# Side-chain preferences of an antibody Fv modelled against a high-potential iron-sulfur protein

The surface covered by this antibody Fv is made mostly of loops, with adjoining helical and strand residues, and it mixes small nonpolar side chains with several basic ones. It belongs to a high-potential iron-sulfur protein from Pseudomonadota. All structures and binding effects described here are computed predictions, and none comes from measurement.

Target sequence: MSTPTRMNRRRFIQLGLAGLASVPTASVVFRHASAADADAPLVDENDPAAVAIGYVHDAEKVDVSRFPKRAGESGATQFCHNCALYQGQGTEGVGPCSVFPGRNVKAAGWCNAWVPAPNKG

Starting Fv: VH: EVQLVESGGGLVQPGGSLRLSCAASGFTLSGYFMHWVRQAPGKGLEWVAATLSISGFATYADSVKGRFTISADTSKNTAYLQMNSLRAEDTAVYYCARGDEEQPFLLDYWGQGTLVTVSS VL: DIQMTQSPSSLSASVGDRVTITCRASQSINIYLAWYQQKPGKAPKLLIYSASTLQSGVPSRFSGSRSGTDFTLTISSLQPEDFATYYCQQYYNGATFGQGTKVEIK

Co-folded model of the target and the binder:
């Protein structure tokens, strides 16, 4: 008899953490993307929830007057694909994001919840 | 073993300010979405605000935008809700809640609440 | 904004009764719905997440189901300790709660 499990996904800490020794112990653990995630719908940029946190499909289109976190040289390197909340693979295409359950975001996108991933480049 | 303990509630006049605290134990707060949810007397639950402190992220219900600020002090493992320009309709029990690790807006642990009364 | 409409607002039932509470989302939220139980003077407690998955420690008399945007909490055999108010909450886009259903035991 199988029992329903809470969304208890396997978590892996990759050896790539060596370059980010100052990341707090509360760092988001990495998750593997699944085939079901590839079929999920893309988040709607015009959804009030997406607008409220500044999500855009193209990080270069962020309104930095509203979201100064992405301004400047350090901000300009922020993308979904290097965010700890992004669950996709690689720097192109789409993948899941914890903030938008059941939906994909663009790997080249961004939102204001962005936090650096130790092992995503 | 996860515990959330709110404090800082009390009686305050309209237009006044109050800061609520949520002391966390059994986990490191900064990596979790932390939430405030309020309940006016005899009424239902209303989500107020959330933060992910390691990202500097914060988001608010429309009813409190511009008046309330959610924050955290990682050295004290404590989240805060700064409430300014308080109104009678802000009268409520304020709960602190933790977002699930996988689903940030699923609220898996709650504190016991602290009462805020806004009355002239 | 996603609106969550619960029904009924209150009900009275006897110990042993089957109780059903419904929650309707104003748009698709997939399975991202939770049920909470709140006893008088206490904080809410998570019962069910992902529409139908029981949280650890929750008695098996509680169950959840989904049909499109309609969600149901069922208590198969009501117990005295189940006197409480029950809230649904979507977590697909932020967090929005239903207005609650008060369950009174006769």
């Amino acid at each position: 008899m199988s029992t329903p499990t809470r969304m208890n996904r396997r978590r892996f800490i990759q050896l790539g953490l060596a370059g980010l020794a100052s990341v707090p112990t509360a760092s988001v653990v990495f998750r593997h993307a699944s085939a079901a995630d590839a079929d999920a719908p893309l988040v709607d940029e015009n959804d009030p929830a997406a607008v409220a946190i500044g999500y855009v499909h193209d990080a270069e289109k962020v309104d930095v007057s509203r979201f100064p976190k992405r301004a400047g040289e350090s901000g300009a390197t922020q993308f979904c694909h290097n965010c700890a909340l992004y669950q996709g693979q690689g720097t192109e295409g789409v993948g899941p994001c914890s903030v938008f359950p059941g939906r994909n975001v663009k790997a080249a996108g961004w939102c204001n919840a962005w936090v650096p991933a130790p092992n995503k480049g | 073993e996860v515990q959330l303990v709110e404090s800082g509630g009390g009686l305050v006049q309209p237009g006044g300010s109050l800061r609520l605290s949520c002391a966390a134990s059994g986990f490191t707060l900064s990596g979790y979405f932390m939430h405030w949810v309020r309940q006016a007397p005899g009424k239902g639950l209303e989500w107020v605000a959330a933060t992910l402190s390691i990202s500097g992220f914060a988001t608010y219900a429309d009813s409190v935008k511009g008046r309330f600020t959610i924050s955290a002090d990682t050295s004290k493992n404590t989240a805060y809700l700064q409430m300014n320009s308080l109104r009678a309709e802000d009268t409520a029990v304020y709960y602190c809640a933790r977002g699930d690790e996988e689903q940030p807006f699923l609220l898996d642990y709650w504190g016991q609440g602290t009462l805020v009364t806004v009355s002239s | 904004d996603i609106q969550m409409t619960q029904s009924p607002s209150s009900l009275s039932a006897s110990v042993g009764d089957r109780v059903t509470i419904t929650c309707r989302a104003s748009q698709s939220i997939n399975i991202y719905l939770a049920w909470y139980q709140q006893k008088p003077g206490k904080a809410p407690k998570l019962l069910i997440y992902s529409a139908s998955t029981l949280q650890s420690g929750v008695p098996s008399r509680f169950s959840g189901s989904r049909s499109g945007t309609d969600f149901t909490l069922t208590i198969s055999s009501l117990q005295p300790e189940d006197f409480a108010t029950y809230y649904c909450q979507q977590y697909y886009n932020g967090a929005t709660f239903g207005q609650g259903t008060k369950v009174e035991i006769k």

Numbering runs sequentially along each chain and follows no antibody scheme. Binder residues are labelled heavy-chain or light-chain. Each trial mutates the template, meaning the best design so far, and is compared with it.

## Trial 1. Heavy-chain S30Y and light-chain Y32R

Heavy-chain Ser30, in CDR-H1, has no stable contact with the target. Light-chain Tyr32, in CDR-L1, rests against target Pro101 and Gly102 and hydrogen-bonds to the glycine's backbone. Together, S30Y and Y32R are computed to be strongly unfavorable.

The variant cannot be placed reliably on the target. A flexible, charged arginine may be a poor substitute for a flat ring against this proline-glycine loop, although the added heavy-chain bulk could also be responsible.

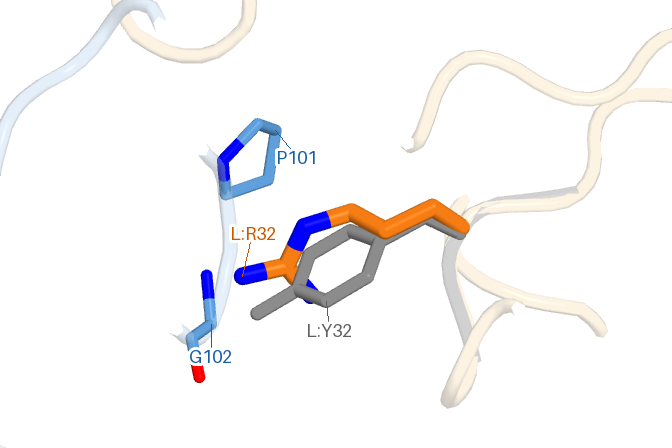
Light-chain Y32R is overlaid on the template's pose near target Pro101 and Gly102, with the old side chain gray, the new one orange and target residues blue. In every panel, a dashed line is a polar contact in that particular model; the discussion ignores those that don't recur across predictions.

## Trial 2. Heavy-chain S55T and D100S

Heavy-chain Ser55, in CDR-H2, makes a backbone hydrogen bond to target Lys69 and lies against Ala113. Heavy-chain Asp100, in CDR-H3, forms a salt bridge with target Arg6. The combination of S55T and D100S is computed to be highly unfavorable.

No dependable binding geometry emerges. Threonine's extra methyl group may crowd the target, and serine cannot supply aspartate's charge, but the two effects are inseparable here.

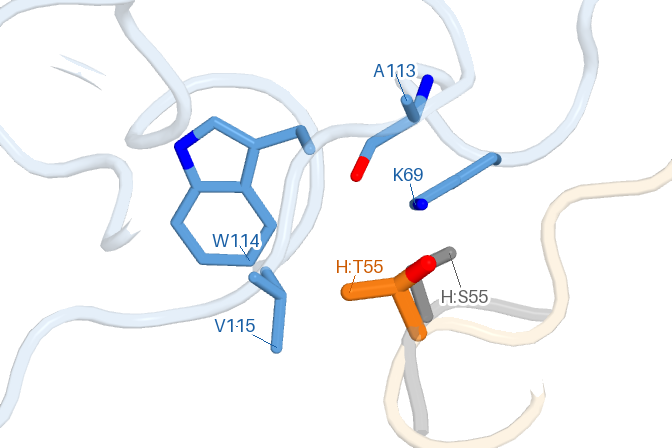
Heavy-chain S55T is superposed on the template's pose beside target Lys69, Ala113, Trp114 and Val115.

## Trial 3. Heavy-chain S55V and light-chain Y92E

S55V replaces the heavy-chain serine that meets target Lys69 and Ala113. Y92E replaces light-chain Tyr92, in CDR-L3, which lies along target Arg103 and makes a backbone hydrogen bond to it. This pair, too, is computed to be strongly unfavorable.

The Fv's position becomes uncertain. Valine branches close to the backbone, as threonine does, and may fit poorly. Glutamate could in principle pair with the arginine, but it gives up the aromatic face. Either change could account for the loss.

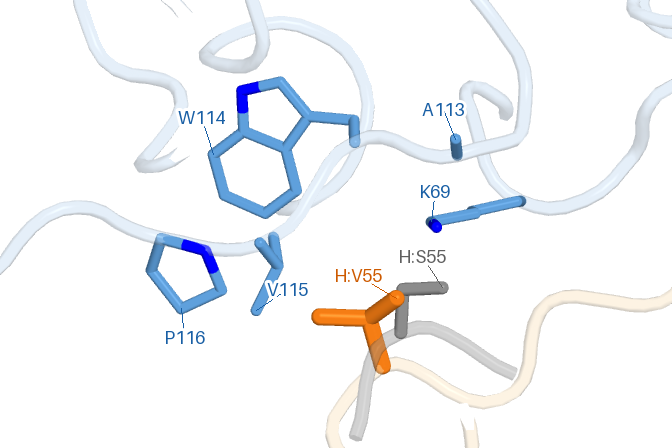
Heavy-chain S55V is shown on the template's pose with target Lys69, Ala113, Trp114, Val115 and Pro116.

## Trial 4. Light-chain Y92D

Y92D alone puts a short acidic side chain in place of the light-chain ring that meets target Arg103. Its effect is computed to be unfavorable by a wide margin.

Again the model finds no trustworthy arrangement. Because the mutation is isolated, it suggests that opposite charge cannot stand in for the broad contact an aromatic ring offers an arginine.

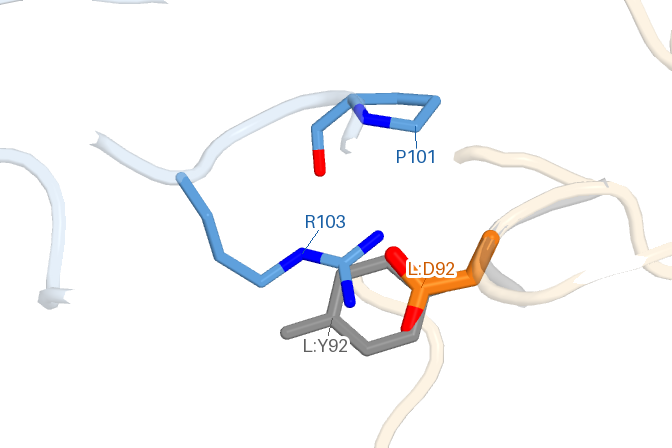
Light-chain Y92D is overlaid on the template's pose near target Pro101 and Arg103.

## Trial 5. Light-chain Y49F and Y92W

Y49F removes the hydroxyl from light-chain Tyr49, a framework residue touching target Arg6. Y92W enlarges the light-chain ring beside target Arg103. The double mutation is computed to be unfavorable.

Trp92 preserves both the packing and the backbone hydrogen bond with Arg103, whereas Phe49 has no persistent contact, and the Fv shifts. The milder penalty, compared with Y92D, is consistent with a preference for a ring at position 92. The cost could come from either mutation.

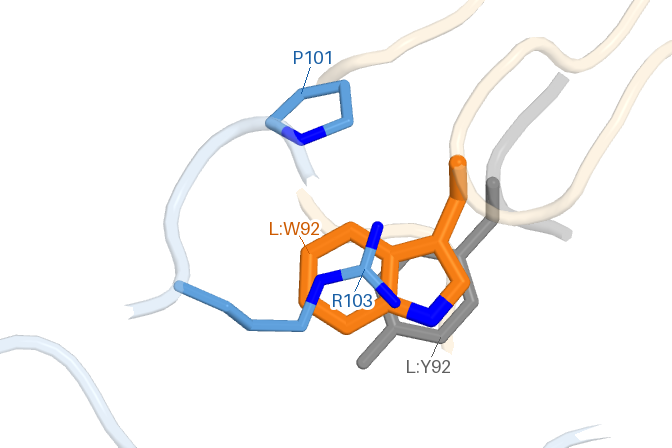
Light-chain Y92W is shown with target Pro101 and Arg103.

## Trial 6. Light-chain Y91T

Light-chain Tyr91, in CDR-L3, only grazes target Pro101. Shortening it through Y91T is computed to be strongly unfavorable.

The variant has no well-defined placement, which so slight a contact does not explain. The tyrosine may support the neighboring binding loops from within the Fv.

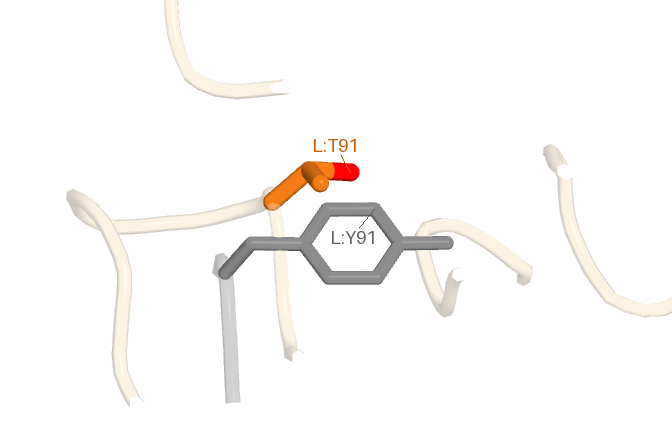
Light-chain Y91T is shown with no target residue near enough to be drawn.

## Trial 7. Heavy-chain S55A and F57Y

S55A removes the hydroxyl from the heavy-chain serine beside target Lys69 and Ala113. F57Y adds one to heavy-chain Phe57, a CDR-H2 residue nestled against target Ile53, Asn112 and Ala113. Jointly, they are computed to be very unfavorable.

Both new residues retain their predecessors' contacts. However, the Fv moves, and heavy-chain Phe33 loses its contact with target Leu85. Small changes in CDR-H2 may therefore disturb packing elsewhere, though neither mutation can be singled out.

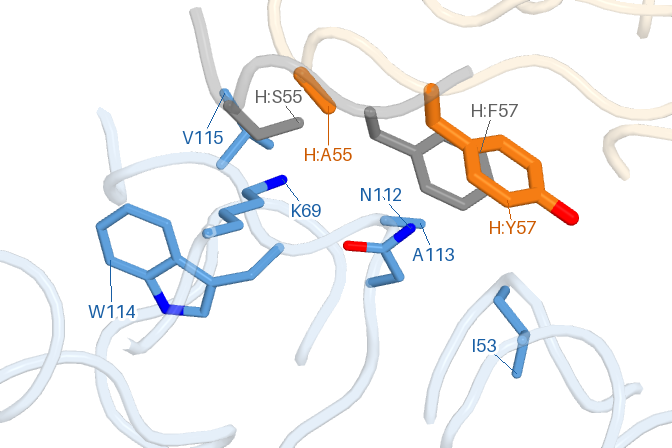
Heavy-chain S55A and F57Y are shown among target Ile53, Lys69, Asn112, Ala113, Trp114 and Val115.

## Trial 8. Heavy-chain E102F

Heavy-chain Glu102, in CDR-H3, touches target Met7 and forms a salt bridge with Arg31. Exchanging it for an aromatic residue, E102F, is computed to be unfavorable.

The binding geometry changes, and Phe102 merely brushes target Ser98. The large hydrophobic ring seems to find no surface against which to bury itself.

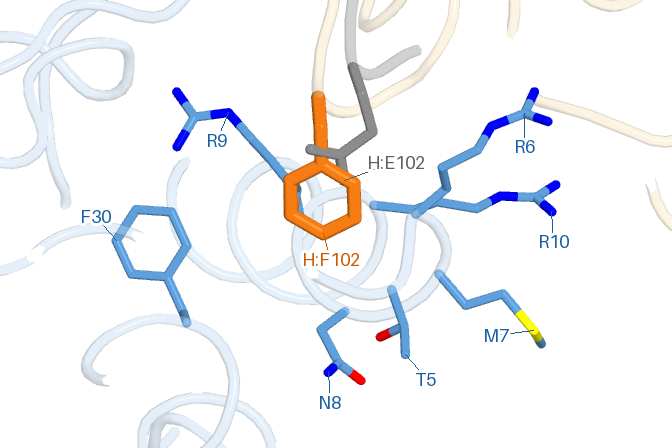
Heavy-chain E102F is shown near target residues including Arg6, Met7, Arg9, Arg10 and Phe30.

## Trial 9. Heavy-chain L52W and S55V

Heavy-chain Leu52, in CDR-H2, makes marginal contact with target Leu85 and Ala113, while heavy-chain Ser55 meets Lys69 and Ala113. Enlarging both through L52W and S55V is computed to be strongly unfavorable.

No reliable complex is predicted. Crowding is plausible, but S55V also appears in the heavily penalized pair of trial 3, so the tryptophan's own effect remains unknown.

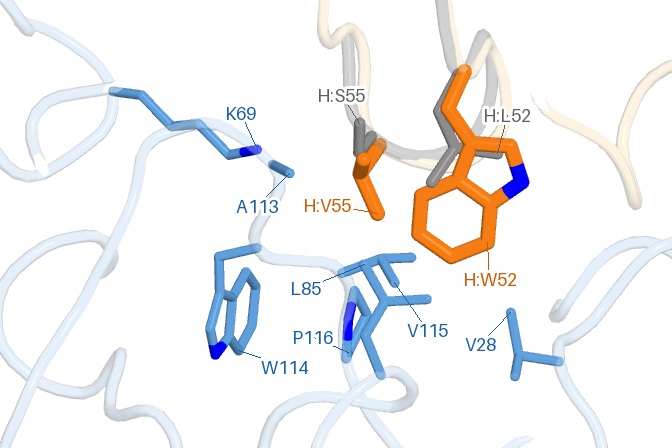
Heavy-chain L52W and S55V are superposed on the template's pose near target Lys69, Leu85, Ala113, Trp114 and Val115.

## Trial 10. Heavy-chain E102K

E102K reverses the charge of the heavy-chain glutamate that contacts target Met7 and pairs with Arg31. The mutation is computed to be favorable, and this variant becomes the template.

The Fv repositions, and Lys102 only skims target Ser98, so the original salt bridge appears dispensable. Phe102 gives the same contact pattern with the opposite outcome, and contacts alone do not explain the gain. Lysine may simply tolerate exposure to water better than phenylalanine while allowing a better overall fit than glutamate.

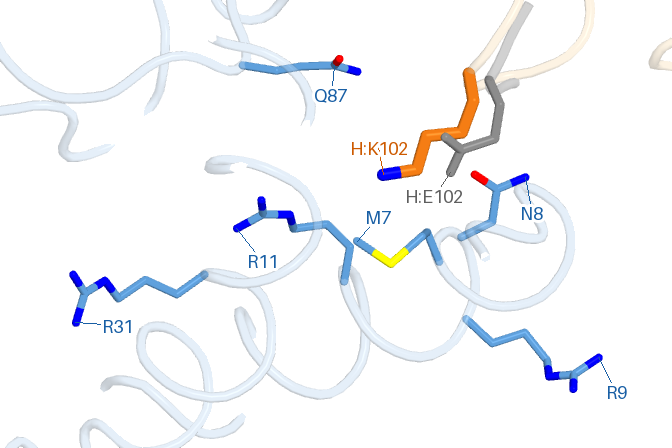
Heavy-chain E102K is shown near target Met7, Asn8, Arg9, Arg11, Arg31 and Gln87.

## Trial 11. Heavy-chain F33S and light-chain Y92F

On the E102K template, F33S removes the CDR-H1 ring that rests against target Leu85. Y92F removes only the hydroxyl from the light-chain tyrosine beside target Arg103. The pair is computed to be highly unfavorable.

The model cannot settle on a placement. Losing the hydrophobic contact with Leu85 is the more drastic chemical change, but a role for the tyrosine hydroxyl cannot be excluded.

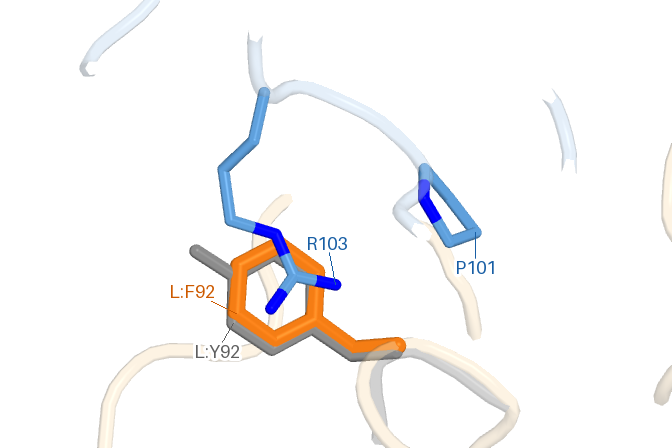
Light-chain Y92F is overlaid on the template's pose beside target Pro101 and Arg103.

## Trial 12. Heavy-chain Q103V

Heavy-chain Gln103, in CDR-H3, sits against target Pro101. Its replacement in Q103V is computed to be essentially neutral, and the template is unchanged.

Val103 keeps only a faint contact with the proline. That this costs little suggests that the glutamine's packing contributes little.

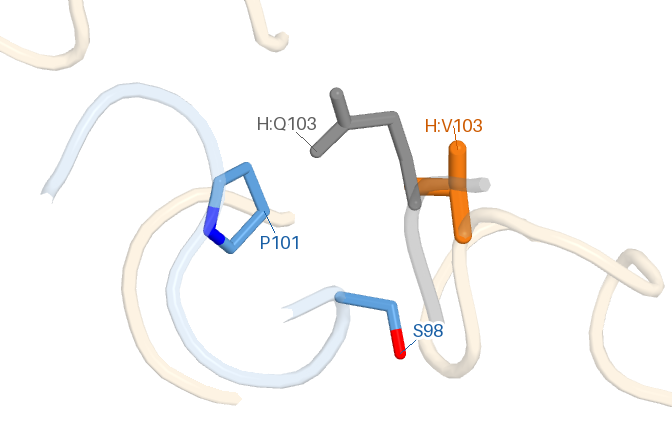
Heavy-chain Q103V is shown with target Ser98 and Pro101.

## Trial 13. Heavy-chain Q103K and light-chain G94F

Q103K replaces the same heavy-chain glutamine beside target Pro101. G94F adds a ring at light-chain Gly94, a CDR-L3 residue with no lasting target contact. The combination is computed to be favorable, and both mutations join E102K in the template.

Lys103 makes no consistent contact, while Phe94 lies across target Ala49, Ala52 and Ile53. These helical residues form a nonpolar patch that suits an aromatic ring. Covering it is a plausible source of the gain, but neither mutation is tested alone.

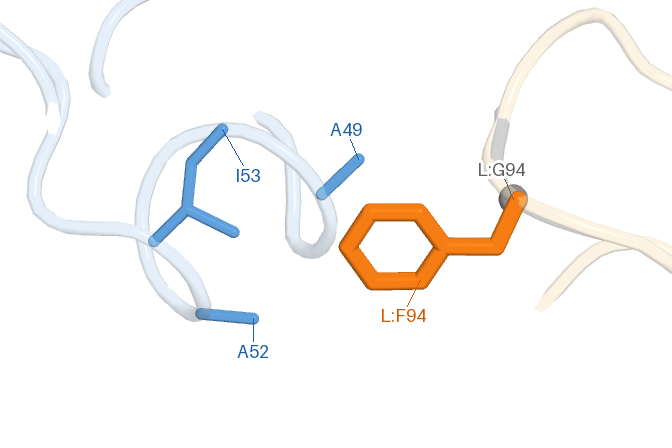
Light-chain G94F is shown with target Ala49, Ala52 and Ile53.

## Trial 14. Light-chain Y92N

Y92N substitutes a small, neutral amide for the light-chain tyrosine that packs along and hydrogen-bonds to target Arg103. It is computed to be strongly unfavorable.

Asn92 keeps the backbone hydrogen bond but loses the packing, and the Fv shifts. Together with Y92D, this suggests that the ring itself matters, and that the hydrogen bond alone is insufficient.

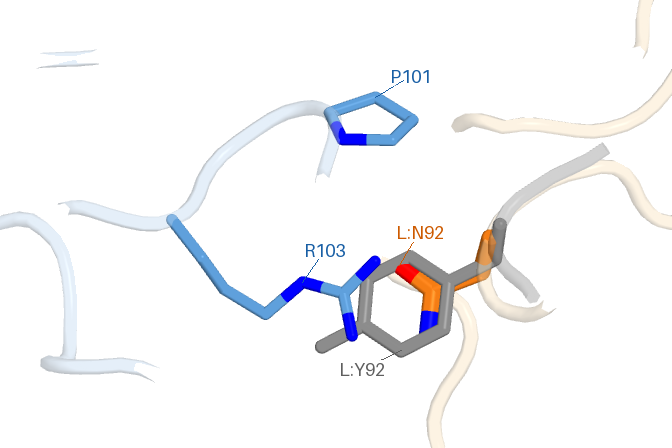
Light-chain Y92N is shown with target Pro101 and Arg103.

## The resulting design

The best design is the variant from trial 13, carrying heavy-chain E102K and Q103K and light-chain G94F. It is computed to be much more favorable than the starting Fv, and its interface is predicted with confidence.

Final Fv: VH: EVQLVESGGGLVQPGGSLRLSCAASGFTLSGYFMHWVRQAPGKGLEWVAATLSISGFATYADSVKGRFTISADTSKNTAYLQMNSLRAEDTAVYYCARGDEKKPFLLDYWGQGTLVTVSS VL: DIQMTQSPSSLSASVGDRVTITCRASQSINIYLAWYQQKPGKAPKLLIYSASTLQSGVPSRFSGSRSGTDFTLTISSLQPEDFATYYCQQYYNFATFGQGTKVEIK

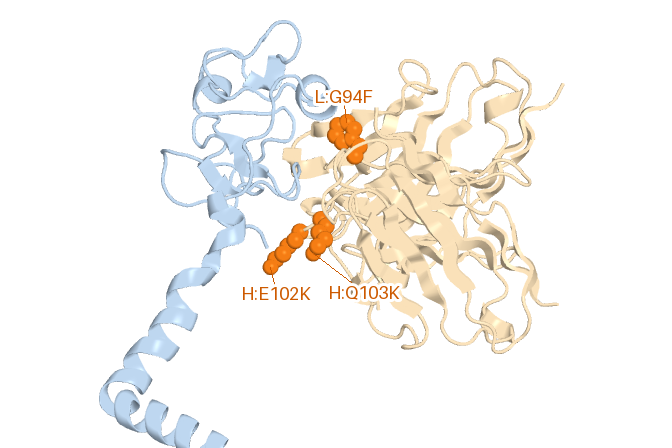
The final complex is shown with the target pale blue, the binder pale orange and side chains that differ from the start as orange spheres.

## What the predictions favor

The modelled interface relies largely on aromatic side chains. In the light chain, the predictions favor Tyr92 along target Arg103, with Tyr91 retained beside it. The best design also places Tyr32 against target Pro101 and Gly102, and Phe94 over Ala49, Ala52 and Ile53. Light-chain Asn93 adds polar contacts, hydrogen-bonding to target Asp47 and Arg103.

In the heavy chain, the favored arrangement is mainly nonpolar: Phe33 meets target Leu85, Ile54 meets Val115, Phe57 meets Ile53, Asn112 and Ala113, and Pro104 meets Ser98. Ser55 is best retained beside target Lys69, although its replacements are only tested in pairs. Heavy-chain position 102 prefers lysine to glutamate or phenylalanine, and position 103 appears permissive. The starting salt bridges to target Arg6 and Arg31 are absent from the final interface.

The predictions argue most directly against small polar or acidic residues at light-chain position 92 and threonine at light-chain position 91. With less certainty, they discourage adding bulk to CDR-H2 or removing the rings at heavy-chain position 33 and light-chain position 32.